A tryptophan on a loop of the target, a DUF7768 domain-containing protein from Eubacteriales, lay among methionine and isoleucine side chains in a nonpolar patch bordered by acidic residues. A 93-residue minibinder was modelled against this site and then altered by one or two substitutions at a time. The structures and binding effects described here were computed, and only experiments could confirm them.

Target sequence: MKRVYICAPLSDNPNQDVIEAVRFGEYAMKECCAAPVVPHFHILMVNPKNDKETEQRKLANFSFLWMVDELWVFGDSWTDEMMEEISRAEMLKIPIKYHSDNKVKSILKKYGGILNEQCYK

Starting binder sequence: SELAELRREAQELAAEATRGLSPELAEFAARFADRALERFVEHKPMAELEELVKAYRKEKLPKIADEKERKELRKALRKLASFIYREGKARLQ

The binder faced the site with its third and fourth helices. Its M46, S82, Y85 and R86 surrounded the tryptophan, target W78, while its R57 and R78 formed salt bridges with target D80. Each mutant was made from, and compared with, the working design, meaning the best binder sequence up to that point.

The first mutant combined M46R and S82I. In helix 3, M46 had rested against target W78, M83, I86 and S87, with a backbone hydrogen bond to target E90; in helix 4, S82 had touched target W78. The mutant was expected to be a weaker binder. It could not be placed reliably on the target. A charge in the nonpolar patch or crowding beside the tryptophan might have been responsible.

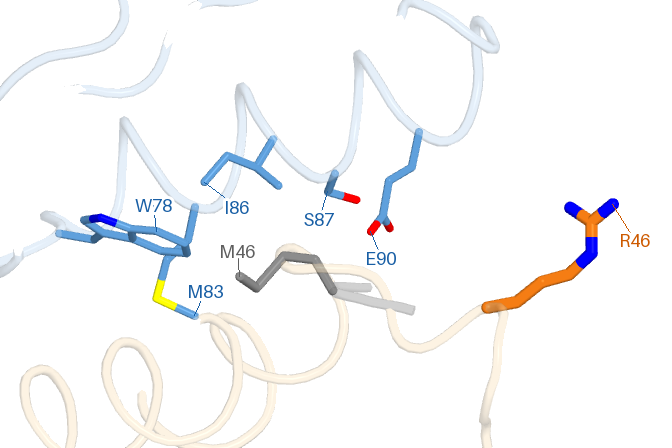
M46R overlaid on the earlier pose, with the old side chain gray, the new one orange, and target W78, M83, I86, S87 and E90 blue. These views use one predicted model apiece and draw its polar contacts as dashes; only those that persist from model to model count as bonds in the text.

Y85N replaced a helix 4 tyrosine that lay against target W78, I86 and E90 and hydrogen-bonded to that glutamate. A much weaker binder was expected, and no dependable arrangement of the complex emerged. Asparagine can form hydrogen bonds, but it probably lacked the ring's reach and broad packing surface.

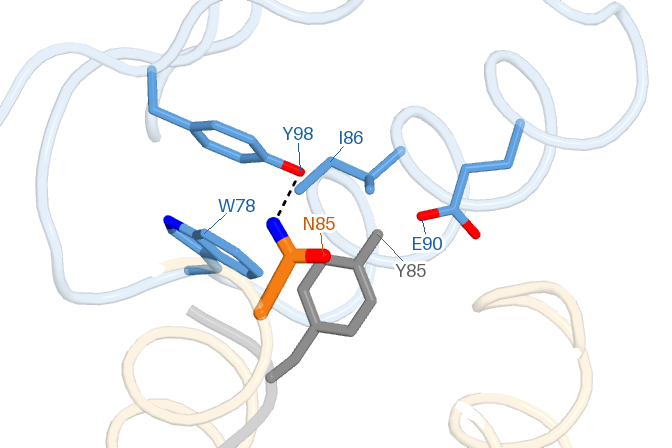
Y85N beside target W78, I86, E90 and Y98.

M46R was next paired with E50T, changing both the methionine on the nonpolar patch and a helix 3 glutamate that touched target M83 and E84 and hydrogen-bonded to the latter's backbone. This pair was expected to make a far weaker binder. Its position on the target was uncertain. The arginine shared with the first mutant was a plausible cause, although neither mutant isolated it.

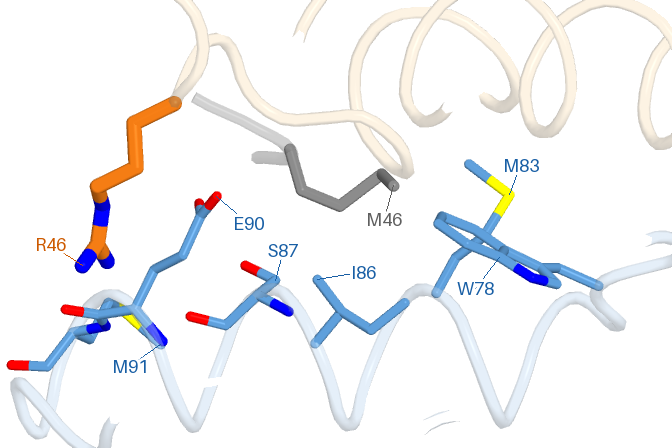
M46R overlaid on the earlier pose near target W78, M83, I86, S87, E90 and M91.

In helix 4, R86Y exchanged an arginine that contacted target W78 and formed a salt bridge with target D76. The result was expected to be a much weaker binder, with no well-defined binding geometry. Tyrosine offered a ring for packing but presumably could not make up for the lost charge pair.

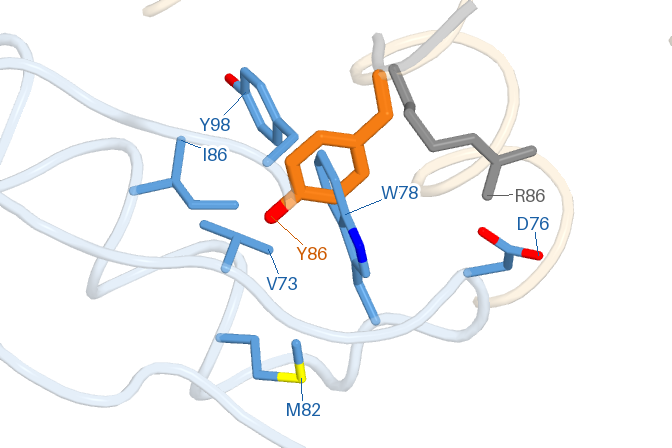
R86Y overlaid on the earlier pose, with target residues including D76, W78 and Y98.

P45T altered the loop just before helix 3, where proline only grazed target E90. This mutant was expected to be a far stronger binder and became the working design. Threonine made the same marginal contact, so the contacts did not explain the gain. It may have relaxed the loop or capped the helix, helping to position the neighbouring M46.

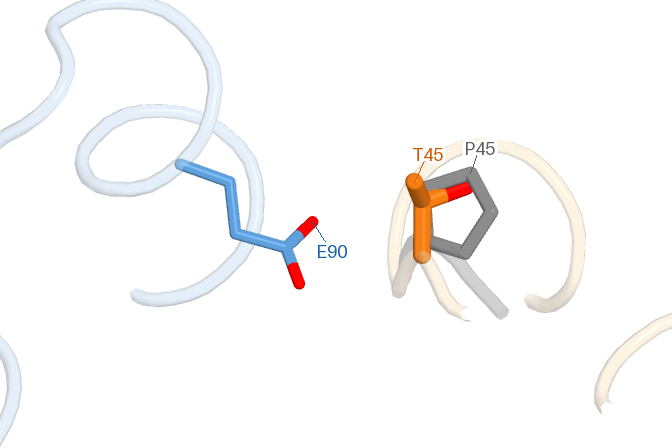
P45T near target E90.

E50A shortened the helix 3 glutamate, which now leaned on target E84. A stronger binder was expected, and the substitution was carried forward alongside P45T. Both A50 and binder V53 settled against target M83, and binder S82 gained a hydrogen bond to the backbone of target D76. Binder R78 packed against target W78 but lost its hydrogen bond to that residue's backbone and its contacts with target D80, including the salt bridge. Removing a negative charge beside an acidic surface, and making room around the methionine, probably improved the fit.

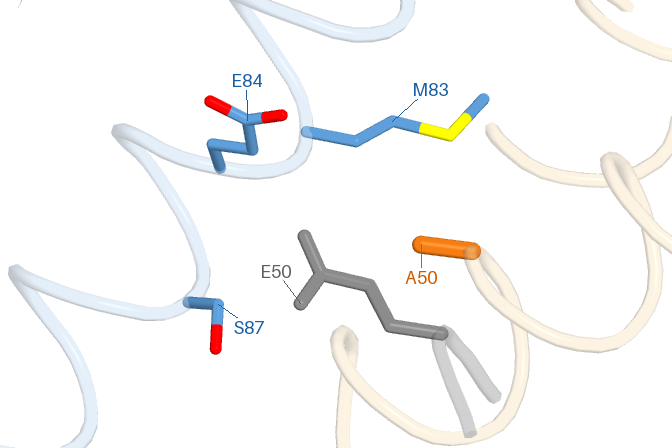
E50A beside target M83, E84 and S87.

A50N and R57A together changed the alanine on target M83 and the helix 3 arginine paired with target D80. The mutant was expected to be a much weaker binder. N50 touched target M83 and hydrogen-bonded to its backbone, but A57 had no lasting partner, and binder V53 lost its contact with the methionine. A new salt bridge from binder R74 to target D80 apparently did not compensate. Either substitution could have caused the decline.

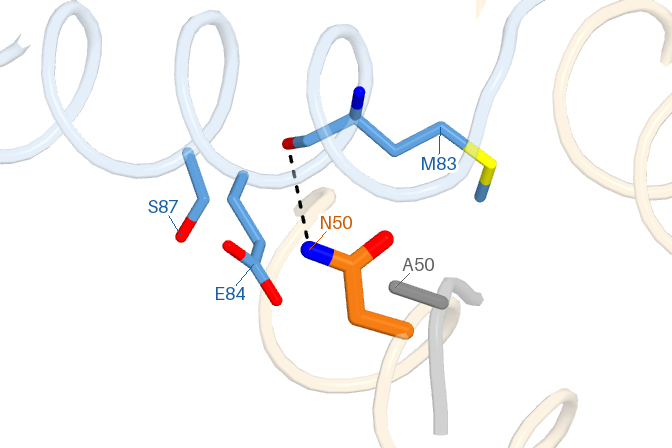
A50N beside target M83, E84 and S87.

Another mutant joined R57K, at the salt bridge to target D80, with S82N, at the serine touching target W78 and the backbone of target D76. It too was expected to be a far weaker binder. Yet lysine kept the salt bridge, and asparagine kept the serine's interactions while adding packing against target D76. The contacts left the loss unexplained, though a tight space at position 82 or lysine's shorter reach might have mattered.

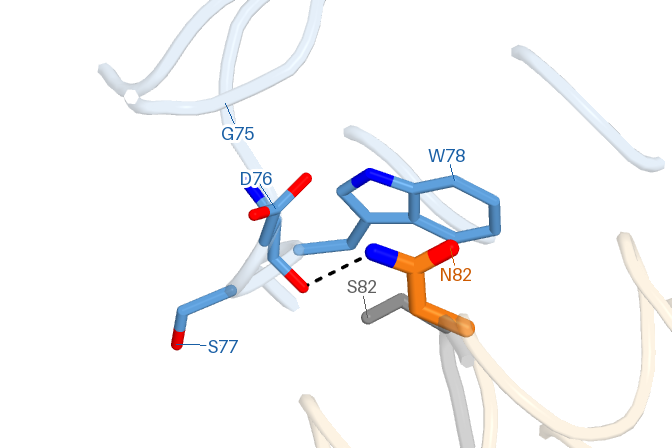
S82N alongside target G75, D76, S77 and W78.

A50Y put a large ring where alanine had met target M83. The expectation was a weaker binder, even though tyrosine reached target D80, M83 and E84 and hydrogen-bonded to the last. Since alanine had also outperformed glutamate, this position seemed to suit a small side chain better than one offering more contacts.

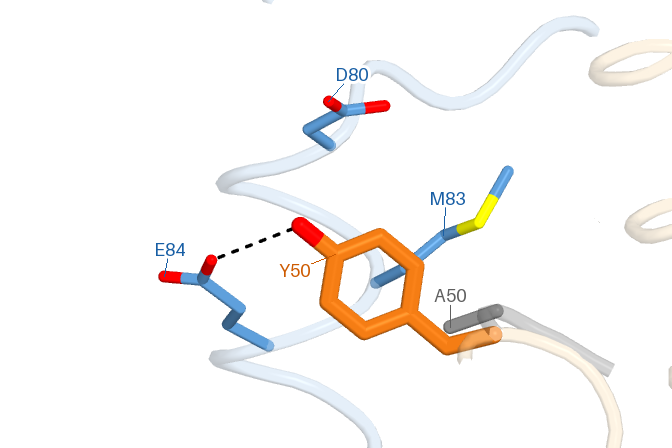
A50Y with target D80, M83 and E84.

One turn along helix 3, V53A trimmed a valine that also rested on target M83. Binding was expected to be about as strong as before, and the working design kept valine. A53 made no persistent contact, while the hydrogen bond from binder S82 moved from the backbone of target D76 to that of target W78. The valine's packing thus appeared dispensable.

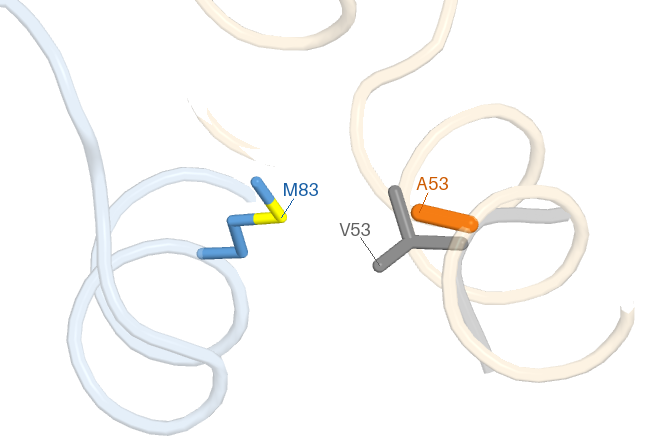
V53A near target M83.

R57W and A81S replaced the arginine bridging to target D80 and a helix 4 alanine at the fringe of target M83. Together they were expected to give a weaker binder. W57 found no stable contact, S81 remained peripheral, and binder R74 paired with target D80. Loss of the original salt bridge was a reasonable explanation, but the serine's effect could not be separated.

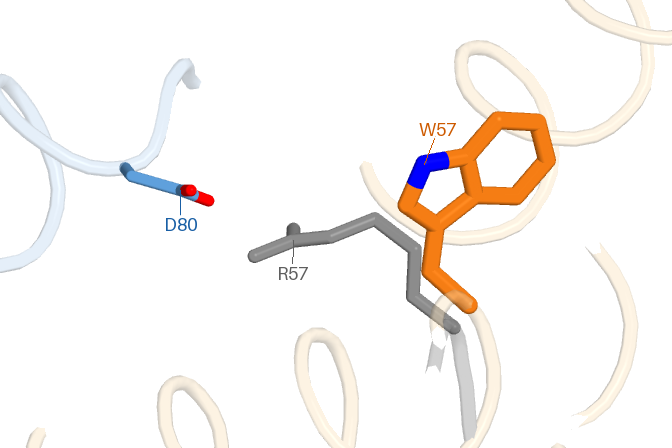
R57W near target D80.

K79R preserved the charge of a helix 4 lysine that lightly brushed target D76, S77 and D101. This mutant was expected to be a weaker binder. R79 packed against target S77, and binder R74 and R78 gained salt bridges to target D12 and D80, respectively. These added interactions offered no clear reason for the decline.

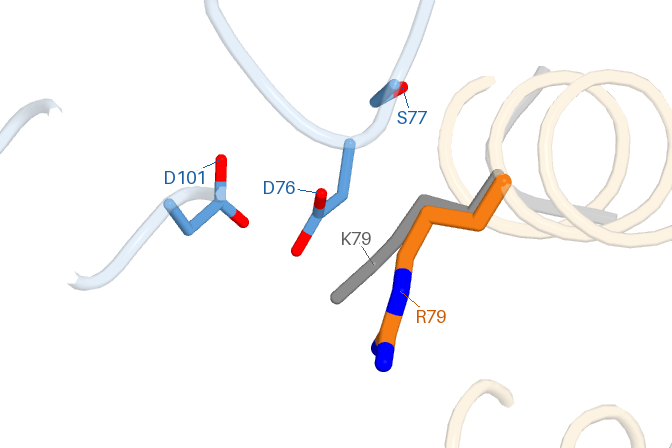
K79R with target D76, S77 and D101.

Near the end of helix 4, K89P replaced a lysine that scarcely reached target E90. Little change in binding was expected, and the substitution was not kept. Proline had no regular contact with the target, and binder Y85 stopped packing against target E90. Proline usually disrupts helices, but a site so near the terminus may have limited the cost.

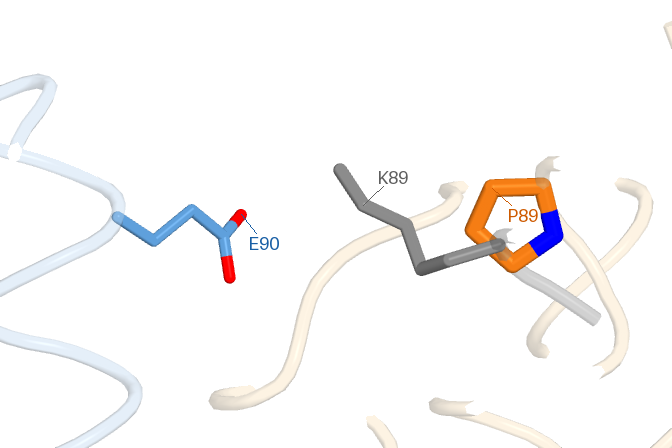
K89P near target E90.

K89N exchanged the same lysine, at the edge of target E90, for a neutral amide. The mutant was expected to be neither a stronger nor a weaker binder, so the working design stood. Asparagine only skimmed target Y98, consistent with a tolerant position on the rim.

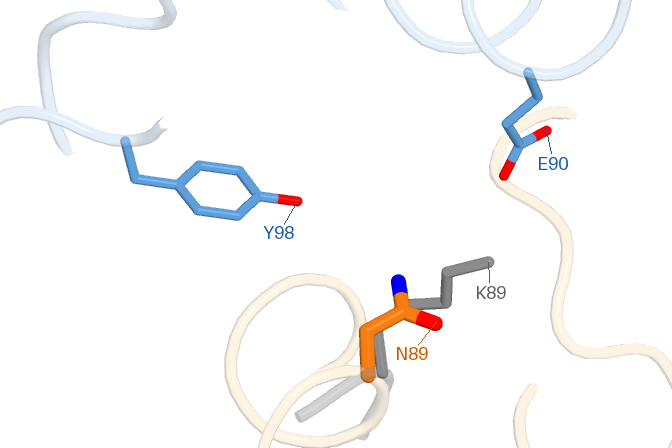
K89N with target E90 and Y98.

R86A cut back the arginine that, in the working design, paired with target D76 and lay against target Y98. A far weaker binder was expected. Alanine made only glancing contact with target W78 and Y98. Taken with R86Y, this suggested that the position needed a long, positively charged side chain.

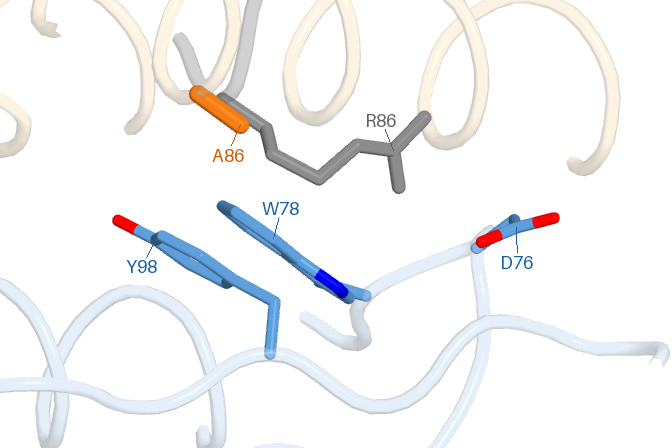
R86A beside target D76, W78 and Y98.

In helix 3, A47R changed an alanine just within reach of target S87 and E90, while R57K again changed the partner of target D80. The pair was expected to leave binding roughly unchanged and was not adopted. R47 stayed marginal, and K57 held the salt bridge. Unless A47R masked a penalty, lysine was acceptable here, which pointed toward S82N as the problem in the earlier pairing.

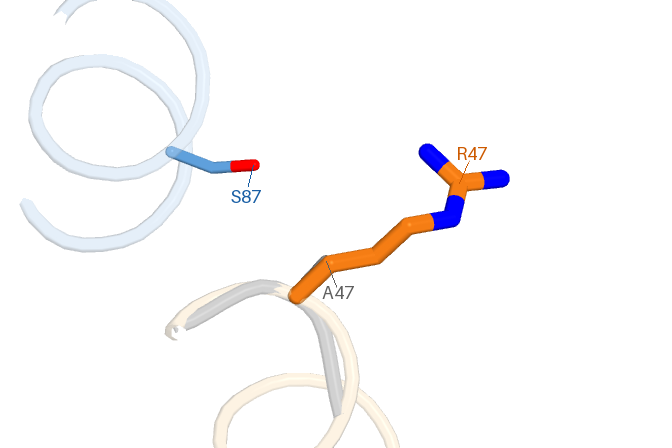
A47R near target S87.

T45S removed a methyl group from the loop threonine that grazed target E90. An equally strong binder, or nearly so, was expected, and threonine stayed. Serine made the same faint contact. The earlier gain therefore probably came from something the two shared, such as a hydroxyl group or freedom from proline's backbone constraint.

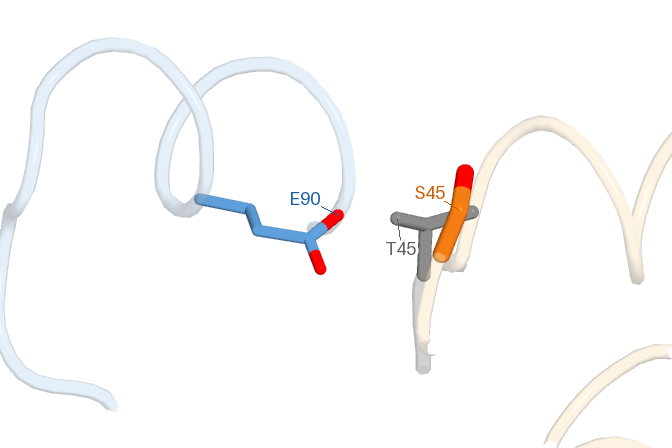
T45S near target E90.

Y85V placed a branched, nonpolar residue where tyrosine had spanned target W78, I86 and E90. This was expected to be a much weaker binder, and the model gave no trustworthy placement. With both asparagine and valine faring poorly, the tyrosine's ring, its hydrogen bond to target E90, or both seemed necessary.

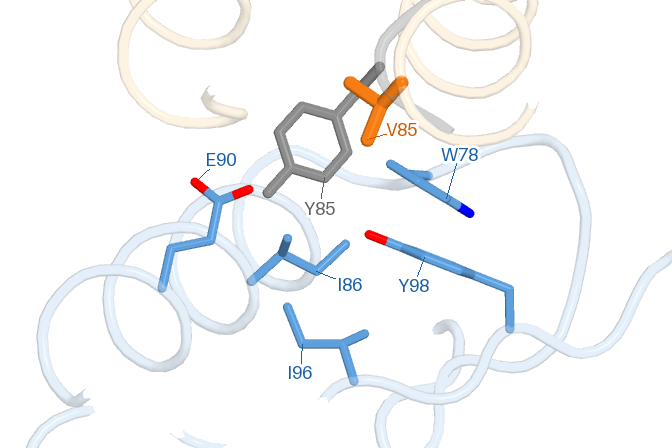
Y85V among target W78, I86, E90, I96 and Y98.

F83L and K89R changed two helix 4 residues, a phenylalanine with no sustained target contact and the lysine bordering target E90. The mutant was expected to be a stronger binder, and both substitutions were kept. L83 likewise stayed off the target, while R89 lightly touched target I96 and Y98. These contacts did little to explain the gain, which could have come from packing within the binder, from the arginine, or from both.

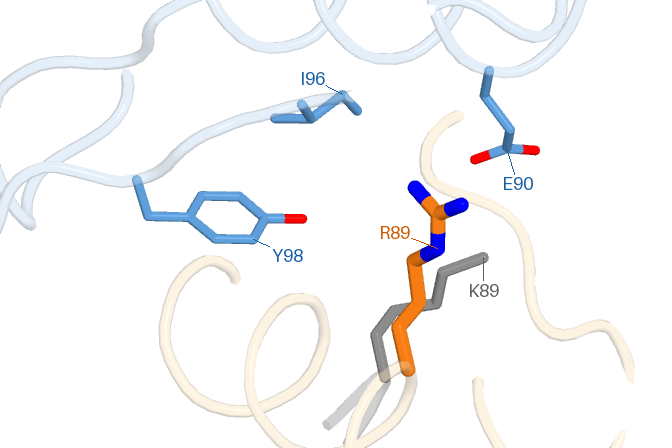
K89R with target E90, I96 and Y98.

The best design overall thus carried P45T, E50A, F83L and K89R. It had a confidently modelled interface and was expected to be a far stronger binder than the starting design.

Final binder sequence: SELAELRREAQELAAEATRGLSPELAEFAARFADRALERFVEHKTMAELAELVKAYRKEKLPKIADEKERKELRKALRKLASLIYREGRARLQ

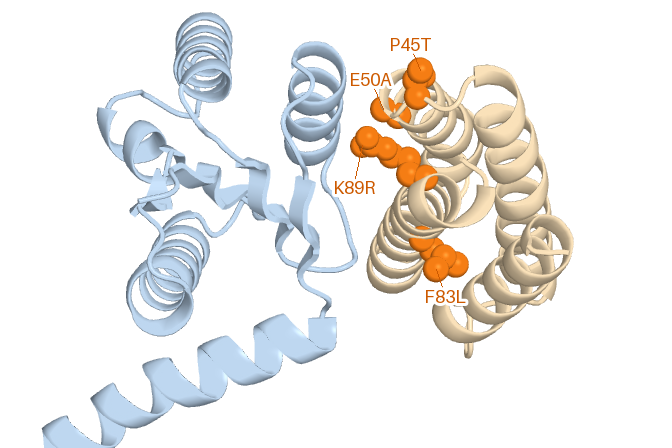
The final complex, with the target pale blue, the binder pale orange, and side chains that differ from the start as orange spheres.

Overall, the predictions favored a binder that covered target W78, M83 and I86 with nonpolar surface and met the surrounding acids with well-placed polar groups. The clearest requirements were tyrosine at binder position 85, packing on the patch and hydrogen-bonding to target E90, and arginine at 86, pairing with target D76. Paired substitutions gave less direct support for methionine at 46, a small serine at 82, and a positive charge at 57 facing target D80. Around this core, the predictions preferred alanine at binder position 50, threonine or serine at 45, and leucine at 83 together with arginine at 89, while tolerating either valine or alanine at 53. They disfavored proline at 45, glutamate or tyrosine at 50, arginine at 79 and probably at 46, and every tested replacement of Y85 or R86. Additional contacts alone were an unreliable guide to stronger predicted binding.